# Varying a minibinder against dihydrofolate reductase

The target is dihydrofolate reductase from Hyphomicrobiales.

Target sequence: MRVPIAIVAAVASNRVIGRDNGMPWRLPSDLKRFKAITWGKPLIVGRRSHAAIGRPLPGRETIVLTRDRAFQEEGVHVAHDLKDALGLAEAIAEGMGADEIISVGGGEIYELTLPLATVMHLTEIDAAPDGDVLFPEYDASQWRETFREEHAAGGRDEYGFTFRDLVRTRGA

Starting binder: STLADIEELKKETAEHMKEHAKKSELYREYLEEAEEKVKDAEKTLNEGDHEEAQEKANDVLEYFFYRFGQ

Predicted complex (target, then binder):
Amino acid sequence: MRVPIAIVAAVASNRVIGRDNGMPWRLPSDLKRFKAITWGKPLIVGRRSHAAIGRPLPGRETIVLTRDRAFQEEGVHVAHDLKDALGLAEAIAEGMGADEIISVGGGEIYELTLPLATVMHLTEIDAAPDGDVLFPEYDASQWRETFREEHAAGGRDEYGFTFRDLVRTRGA
Amino acid sequence: STLADIEELKKETAEHMKEHAKKSELYREYLEEAEEKVKDAEKTLNEGDHEEAQEKANDVLEYFFYRFGQ
């Protein structure tokens, strides 16, 4: 059985996911959820997003999807097209016992993976910051909400937000 | 090792400060927070709590990817 492809993303109310190569909000509760959802799973990530720290995240298996055929780095897997990235991710997921392949962005990776994804783990943020990277538009009628948890702003969380899990509905 | 991880995080944080210092005051605040987290991990290591120090160092890596991986 194929392992489902899931997107993990934090998205502002105006669809902004980034500004100047970073997130324009502080939500430690969402960082904690990101770690929990992705732990023990293969991640598909863009080279720019991976380069932000230059090392793979602990407890996950990182697949860097890049057109740069010269890129290589110890501790990560490299793929040069989506088909090869998904083939690597399926093999790794089987070896890890993972139940999802996770697309963690950035924007180009979300655009490439969204048509194939059947799960989304979204954090919808009650803010409309300025930003230059947007989450791809998607047809909400093709997705069914399976989990919802609302959180108020407060303490260390700068804004209110809602965790939502969505599953793609079957076509007729 | 935990010490090597913390030293590498210090270098990476400094490199990000150089890269972002002229671009955005917003990200200056986030990088200062990262520096505080690295210092806290180092303090924990110096106190002899190696497992906790490694966990804190790993949390800084998570923070960087989450914060700047978009």

All structures and effects on binding here are computational predictions, not measurements.

## Tyrosine 66 to glutamate, glycine 69 to serine, glutamine 70 to histidine

Problem: Binder Tyr66 lies against target Met23, Leu31 and Phe34 and hydrogen-bonds to Asp30. Binder Gly69 bonds to target Ser49, and Gln70 touches target Met23. Do these changes reduce predicted affinity?

Solution: Yes, they reduce it, and no reliable pose emerges. Charge in a largely oily pocket may be responsible, though no change is isolated.

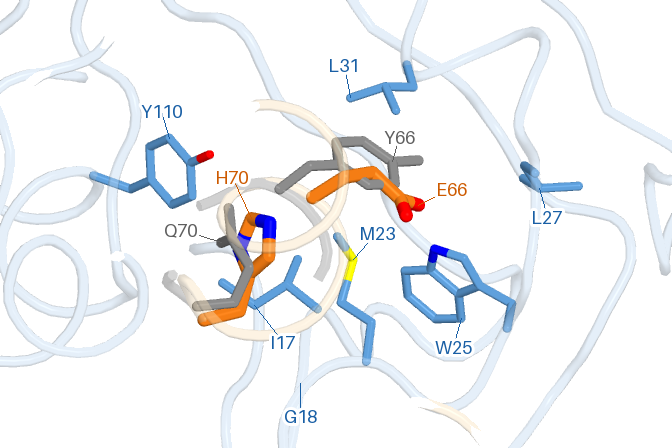
Tyrosine 66 to glutamate and glutamine 70 to histidine (old gray, new orange) near target Met23 and Leu31 (blue). Dashes in these pictures mark polar contacts in a single prediction; only those that persist from model to model count as bonds in the text.

## Glutamate 29 to arginine

Problem: Binder Glu29 forms a salt bridge with target Arg26. Is binding preserved, improved or reduced with arginine?

Solution: Predicted binding is preserved. Arginine finds no lasting partner, suggesting the bridge matters little.

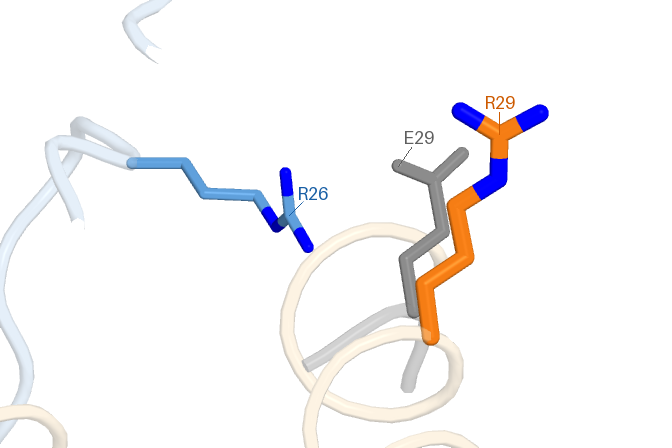
Glutamate 29 to arginine beside target Arg26.

## Glutamate 29 to alanine

Problem: Alanine removes the same charge opposite target Arg26. Is this change neutral?

Solution: Yes, it is predicted to be neutral. Alanine makes no stable contact, so the bridge again seems dispensable.

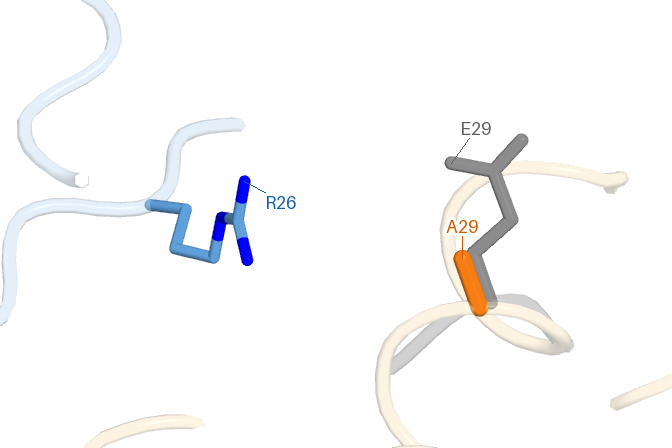
Glutamate 29 to alanine beside target Arg26.

## Arginine 67 to tryptophan

Problem: Binder Arg67 hydrogen-bonds to the target backbone at Met23 and Trp25. Is the tryptophan candidate a better binder than the running best?

Solution: No, they are computed to be on par. Tryptophan keeps the Met23 bond and lies along target Met23 and Trp25 through Leu27, perhaps offsetting the lost Trp25 bond.

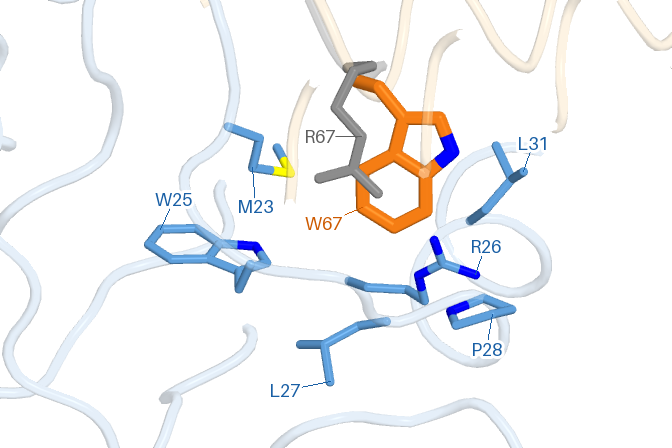
Arginine 67 to tryptophan near target Met23 and Trp25.

## Leucine 26 to glutamate, tyrosine 27 to phenylalanine, tyrosine 30 to lysine

Problem: Binder Leu26 touches target Pro24, while the tyrosines bond to the target backbone at Arg19, Gly22 and Trp25. Does this combination improve binding, or is it a liability?

Solution: It is a predicted liability, with no dependable pose. Losing both hydroxyls and the leucine may loosen the hold on this loop.

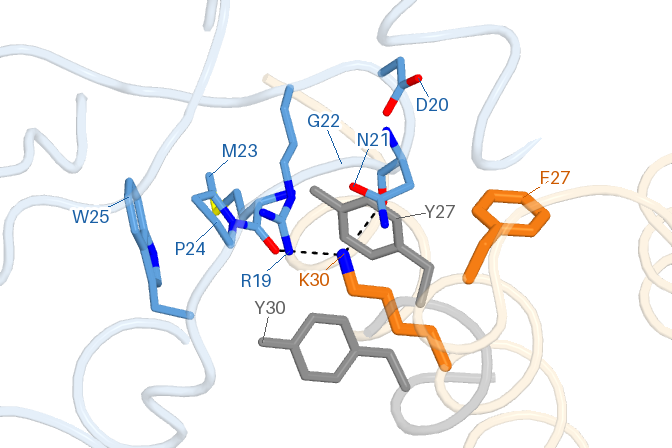
Tyrosine 27 to phenylalanine and tyrosine 30 to lysine along target Arg19 through Trp25.

## Glutamate 62 to aspartate

Problem: Binder Glu62 touches target Leu31, Phe34 and Lys35 and pairs with Arg60. How does shortening it affect binding?

Solution: It leaves modelled binding about as is. Aspartate retains only the Lys35 contact and Arg60 salt bridge, suggesting glutamate's other contacts add little.

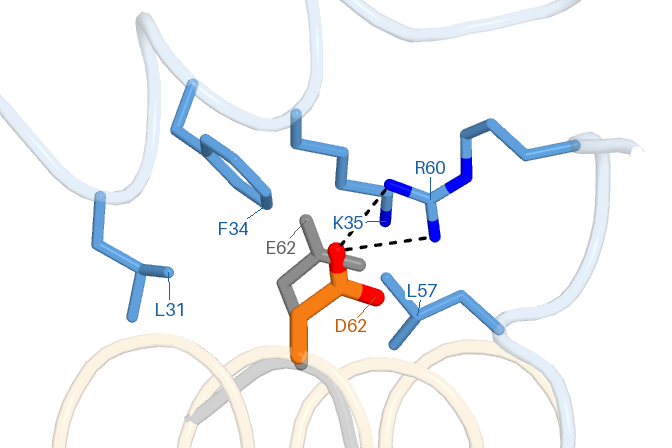
Glutamate 62 to aspartate near target Lys35 and Arg60.

## Glutamate 62 to leucine

Problem: Leucine cannot form binder Glu62's salt bridge with target Arg60. Does it reduce affinity?

Solution: No, it raises predicted affinity, and this candidate replaces the start as the running best. Leucine touches target Leu31, Phe34, Lys35 and now Leu57, a patch that apparently prefers hydrophobic bulk to charge.

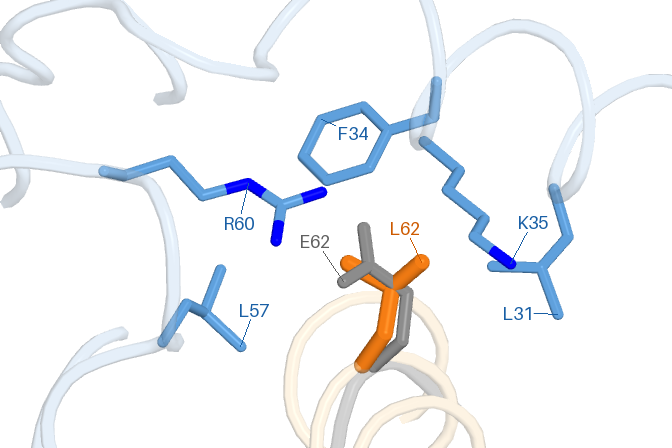
Glutamate 62 to leucine near target Phe34, Leu57 and Arg60.

## Arginine 67 to leucine

Problem: Binder Arg67 bonds to the backbone of target Met23 and Trp25. Is binding preserved, improved or reduced with leucine?

Solution: Predicted binding is reduced. Only the main-chain bond to Met23 survives, and leucine seems to lack tryptophan's compensating contacts.

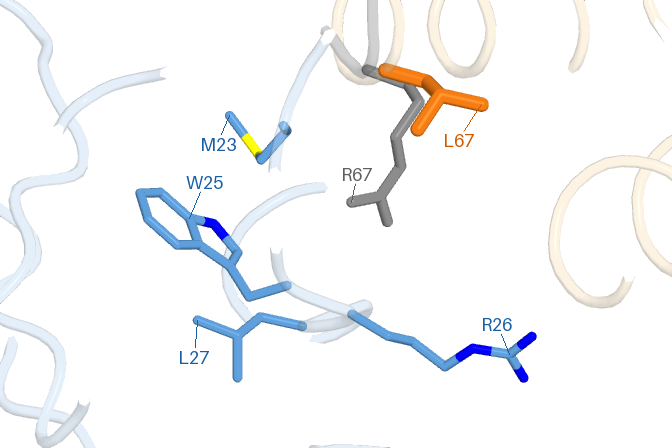
Arginine 67 to leucine near target Met23 and Trp25.

## Tyrosine 30 to glutamine

Problem: Binder Tyr30 bonds to target Trp25's backbone and rests against Arg26. Is glutamine a neutral change?

Solution: No, it is predicted to be highly detrimental, leaving the pose uncertain. Glutamine may offer too little nonpolar surface.

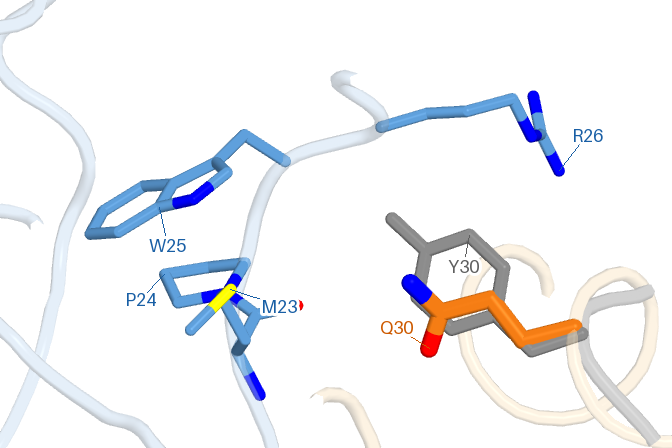
Tyrosine 30 to glutamine, overlaid on the earlier pose, near target Trp25 and Arg26.

## Phenylalanine 68 to leucine

Problem: Binder Phe68 only grazes target Asn21, Gly22 and Ala52. Does the leucine candidate bind better than the running best?

Solution: No, they are predicted to be comparable, so phenylalanine stays. Leucine skims the same residues, suggesting a peripheral position.

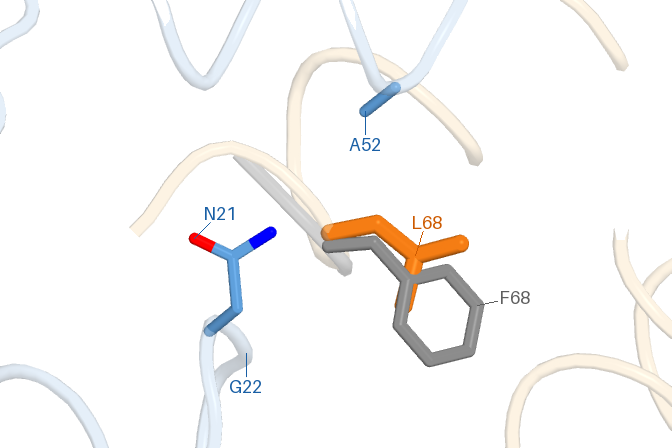
Phenylalanine 68 to leucine near target Asn21, Gly22 and Ala52.

## Arginine 67 to tyrosine

Problem: Binder Arg67 still bonds to target Met23 and Trp25. Does tyrosine improve binding, or is it a liability?

Solution: It greatly improves predicted binding and is carried forward. Tyrosine keeps the Met23 main-chain bond, presses against that residue and bonds to target Leu27's backbone. Combining a ring with a well-placed hydroxyl may distinguish it from tryptophan and leucine.

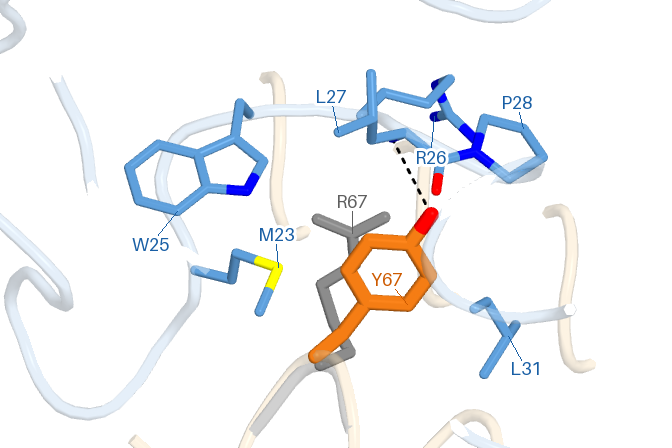
Arginine 67 to tyrosine near target Met23 and Leu27.

## Asparagine 58 to phenylalanine

Problem: Binder Asn58 sits against target Pro58. How does phenylalanine affect binding?

Solution: It sharply erodes computed binding. The ring still meets the proline, so local contacts do not explain the drop, though binder Glu12 loses a bond to target Gly54.

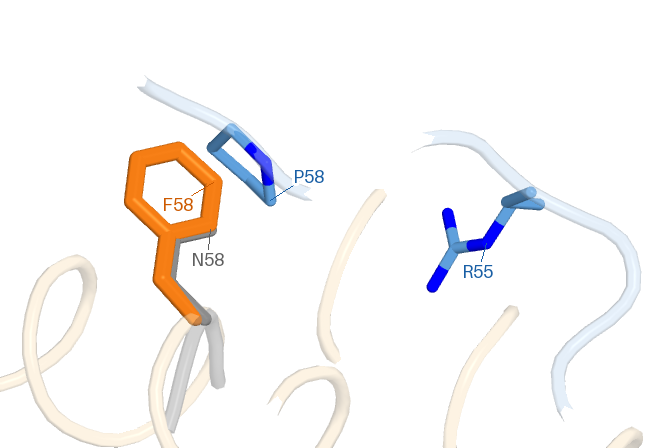
Asparagine 58 to phenylalanine near target Arg55 and Pro58.

## Tyrosine 63 to leucine

Problem: Binder Tyr63 lightly brushes target Arg26 and Leu31. Does leucine reduce affinity?

Solution: Yes, predicted affinity falls steeply. Leucine settles against target Leu31, but the binder's first helix loses bonds to target Ala52 and Gly54, possibly because the binder shifts.

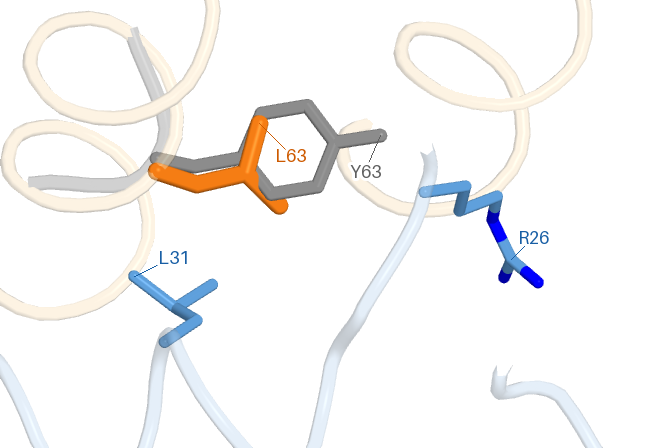
Tyrosine 63 to leucine near target Arg26 and Leu31.

## Glutamate 15 to arginine, tyrosine 30 to leucine, phenylalanine 64 to leucine

Problem: Binder Glu15 has no regular partner, and Phe64 skims target Ala52 and Ile53. Binder Tyr30 now bonds to the backbone of target Met23, Trp25 and Arg26. Is binding preserved, improved or reduced?

Solution: Predicted binding is improved, and all three changes are kept. Binder Arg15 bonds to the backbone of target Ala51 and Ala52, binder Leu30 rests on target Arg26, and binder Leu64 grazes target Ile53. The new bonds may help, but credit cannot be divided.

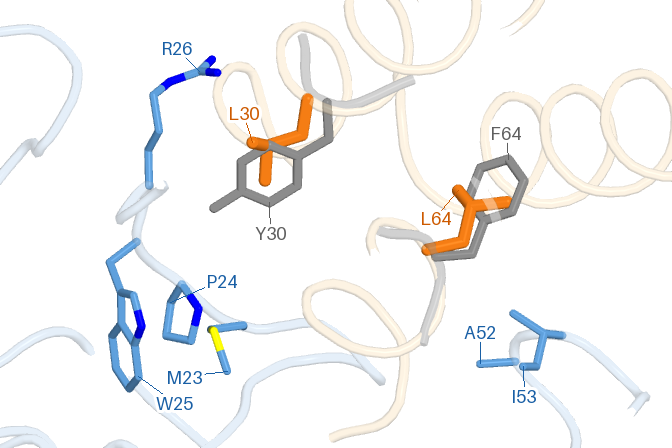
Tyrosine 30 to leucine and phenylalanine 64 to leucine near target Arg26 and Ile53.

## Histidine 16 to alanine

Problem: Binder His16 touches target Ala52 and bonds to its backbone. Is alanine neutral for binding?

Solution: Yes, it is computed to be neutral, and histidine stays. These contacts vanish along with binder Arg15's bonds, leaving the tolerance unexplained.

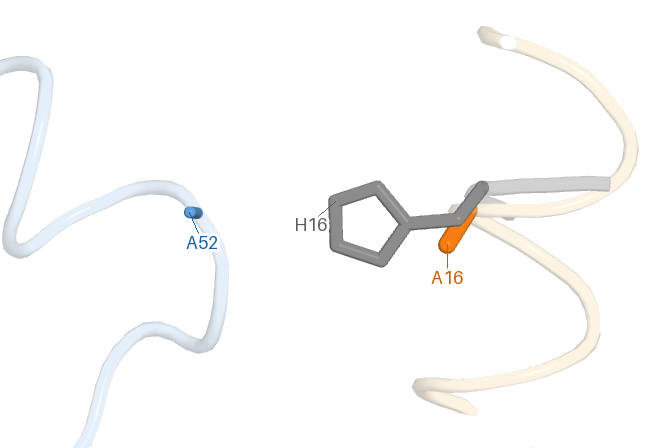
Histidine 16 to alanine beside target Ala52.

## Aspartate 5 to lysine, tyrosine 27 to phenylalanine, tyrosine 67 to leucine

Problem: Binder Asp5 pairs with target Arg55, while the tyrosines bond to the target backbone at Arg19, Gly22, Met23 and Leu27. Does this candidate bind better than the running best?

Solution: No, it is predicted to bind far more poorly. Lysine merely brushes target Pro58, phenylalanine touches target Gly22 and Met23, and leucine keeps only the Met23 bond. Losing the salt bridge and hydroxyls together is a plausible cause.

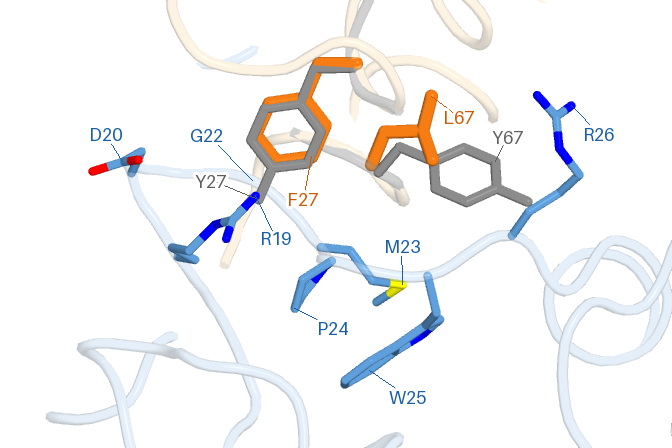
Tyrosine 27 to phenylalanine and tyrosine 67 to leucine near target Gly22 and Met23.

## Leucine 26 to phenylalanine, leucine 62 to valine, leucine 64 to arginine

Problem: Binder Leu26 touches target Pro24 and Trp25, binder Leu62 meets the patch around target Phe34, and binder Leu64 grazes target Ile53. Is this combination an improvement or a liability?

Solution: It is a severe predicted liability. Phenylalanine adds target Arg26 and arginine leans on Ile53, but valine loses target Leu31 and Leu57. An underfilled patch is one possible cause.

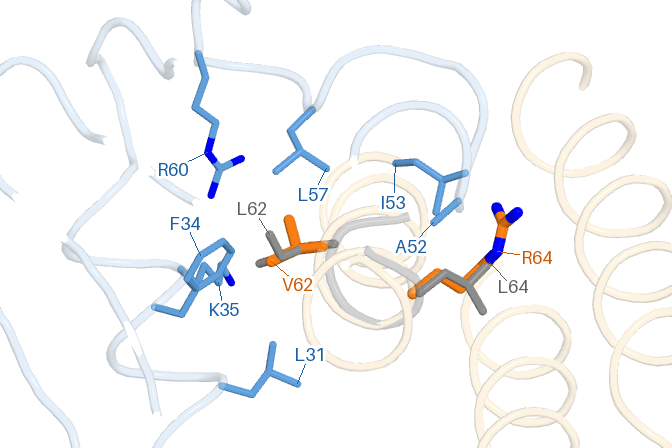
Leucine 62 to valine and leucine 64 to arginine near target Phe34, Ile53 and Leu57.

## What this target wants from a binder

The best design, predicted to bind far better than the start, carries glutamate 15 to arginine, tyrosine 30 to leucine, glutamate 62 to leucine, phenylalanine 64 to leucine and arginine 67 to tyrosine.

Final binder: STLADIEELKKETARHMKEHAKKSELYRELLEEAEEKVKDAEKTLNEGDHEEAQEKANDVLLYLFYYFGQ

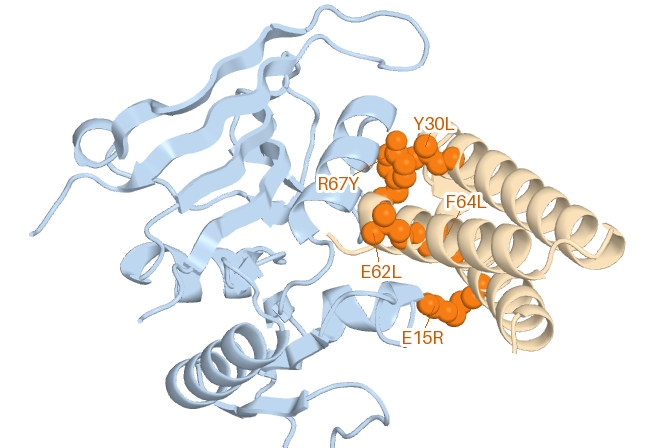
The final complex, with the target pale blue, the binder pale orange and changed side chains as orange spheres.

The predictions favor an interface centered on the binder's third helix, with leucine at 62 against target Leu31, Phe34 and Leu57, and tyrosine at 67 reaching target Met23 and Leu27. Binder Phe65 and Tyr66 supply aromatic bulk to the largely hydrophobic pocket, though neither is varied alone.

On the binder's second helix, they favor nonpolar surface at 30 and probably leucine at 26 and tyrosine at 27. Binder positions 16, 29 and 68 tolerate the changes tried.

The predictions argue against glutamine at binder position 30, phenylalanine at 58, and leucine at 63 or 67. Charge at 66 and valine at 62 are also suspect, although that evidence comes only from combined changes.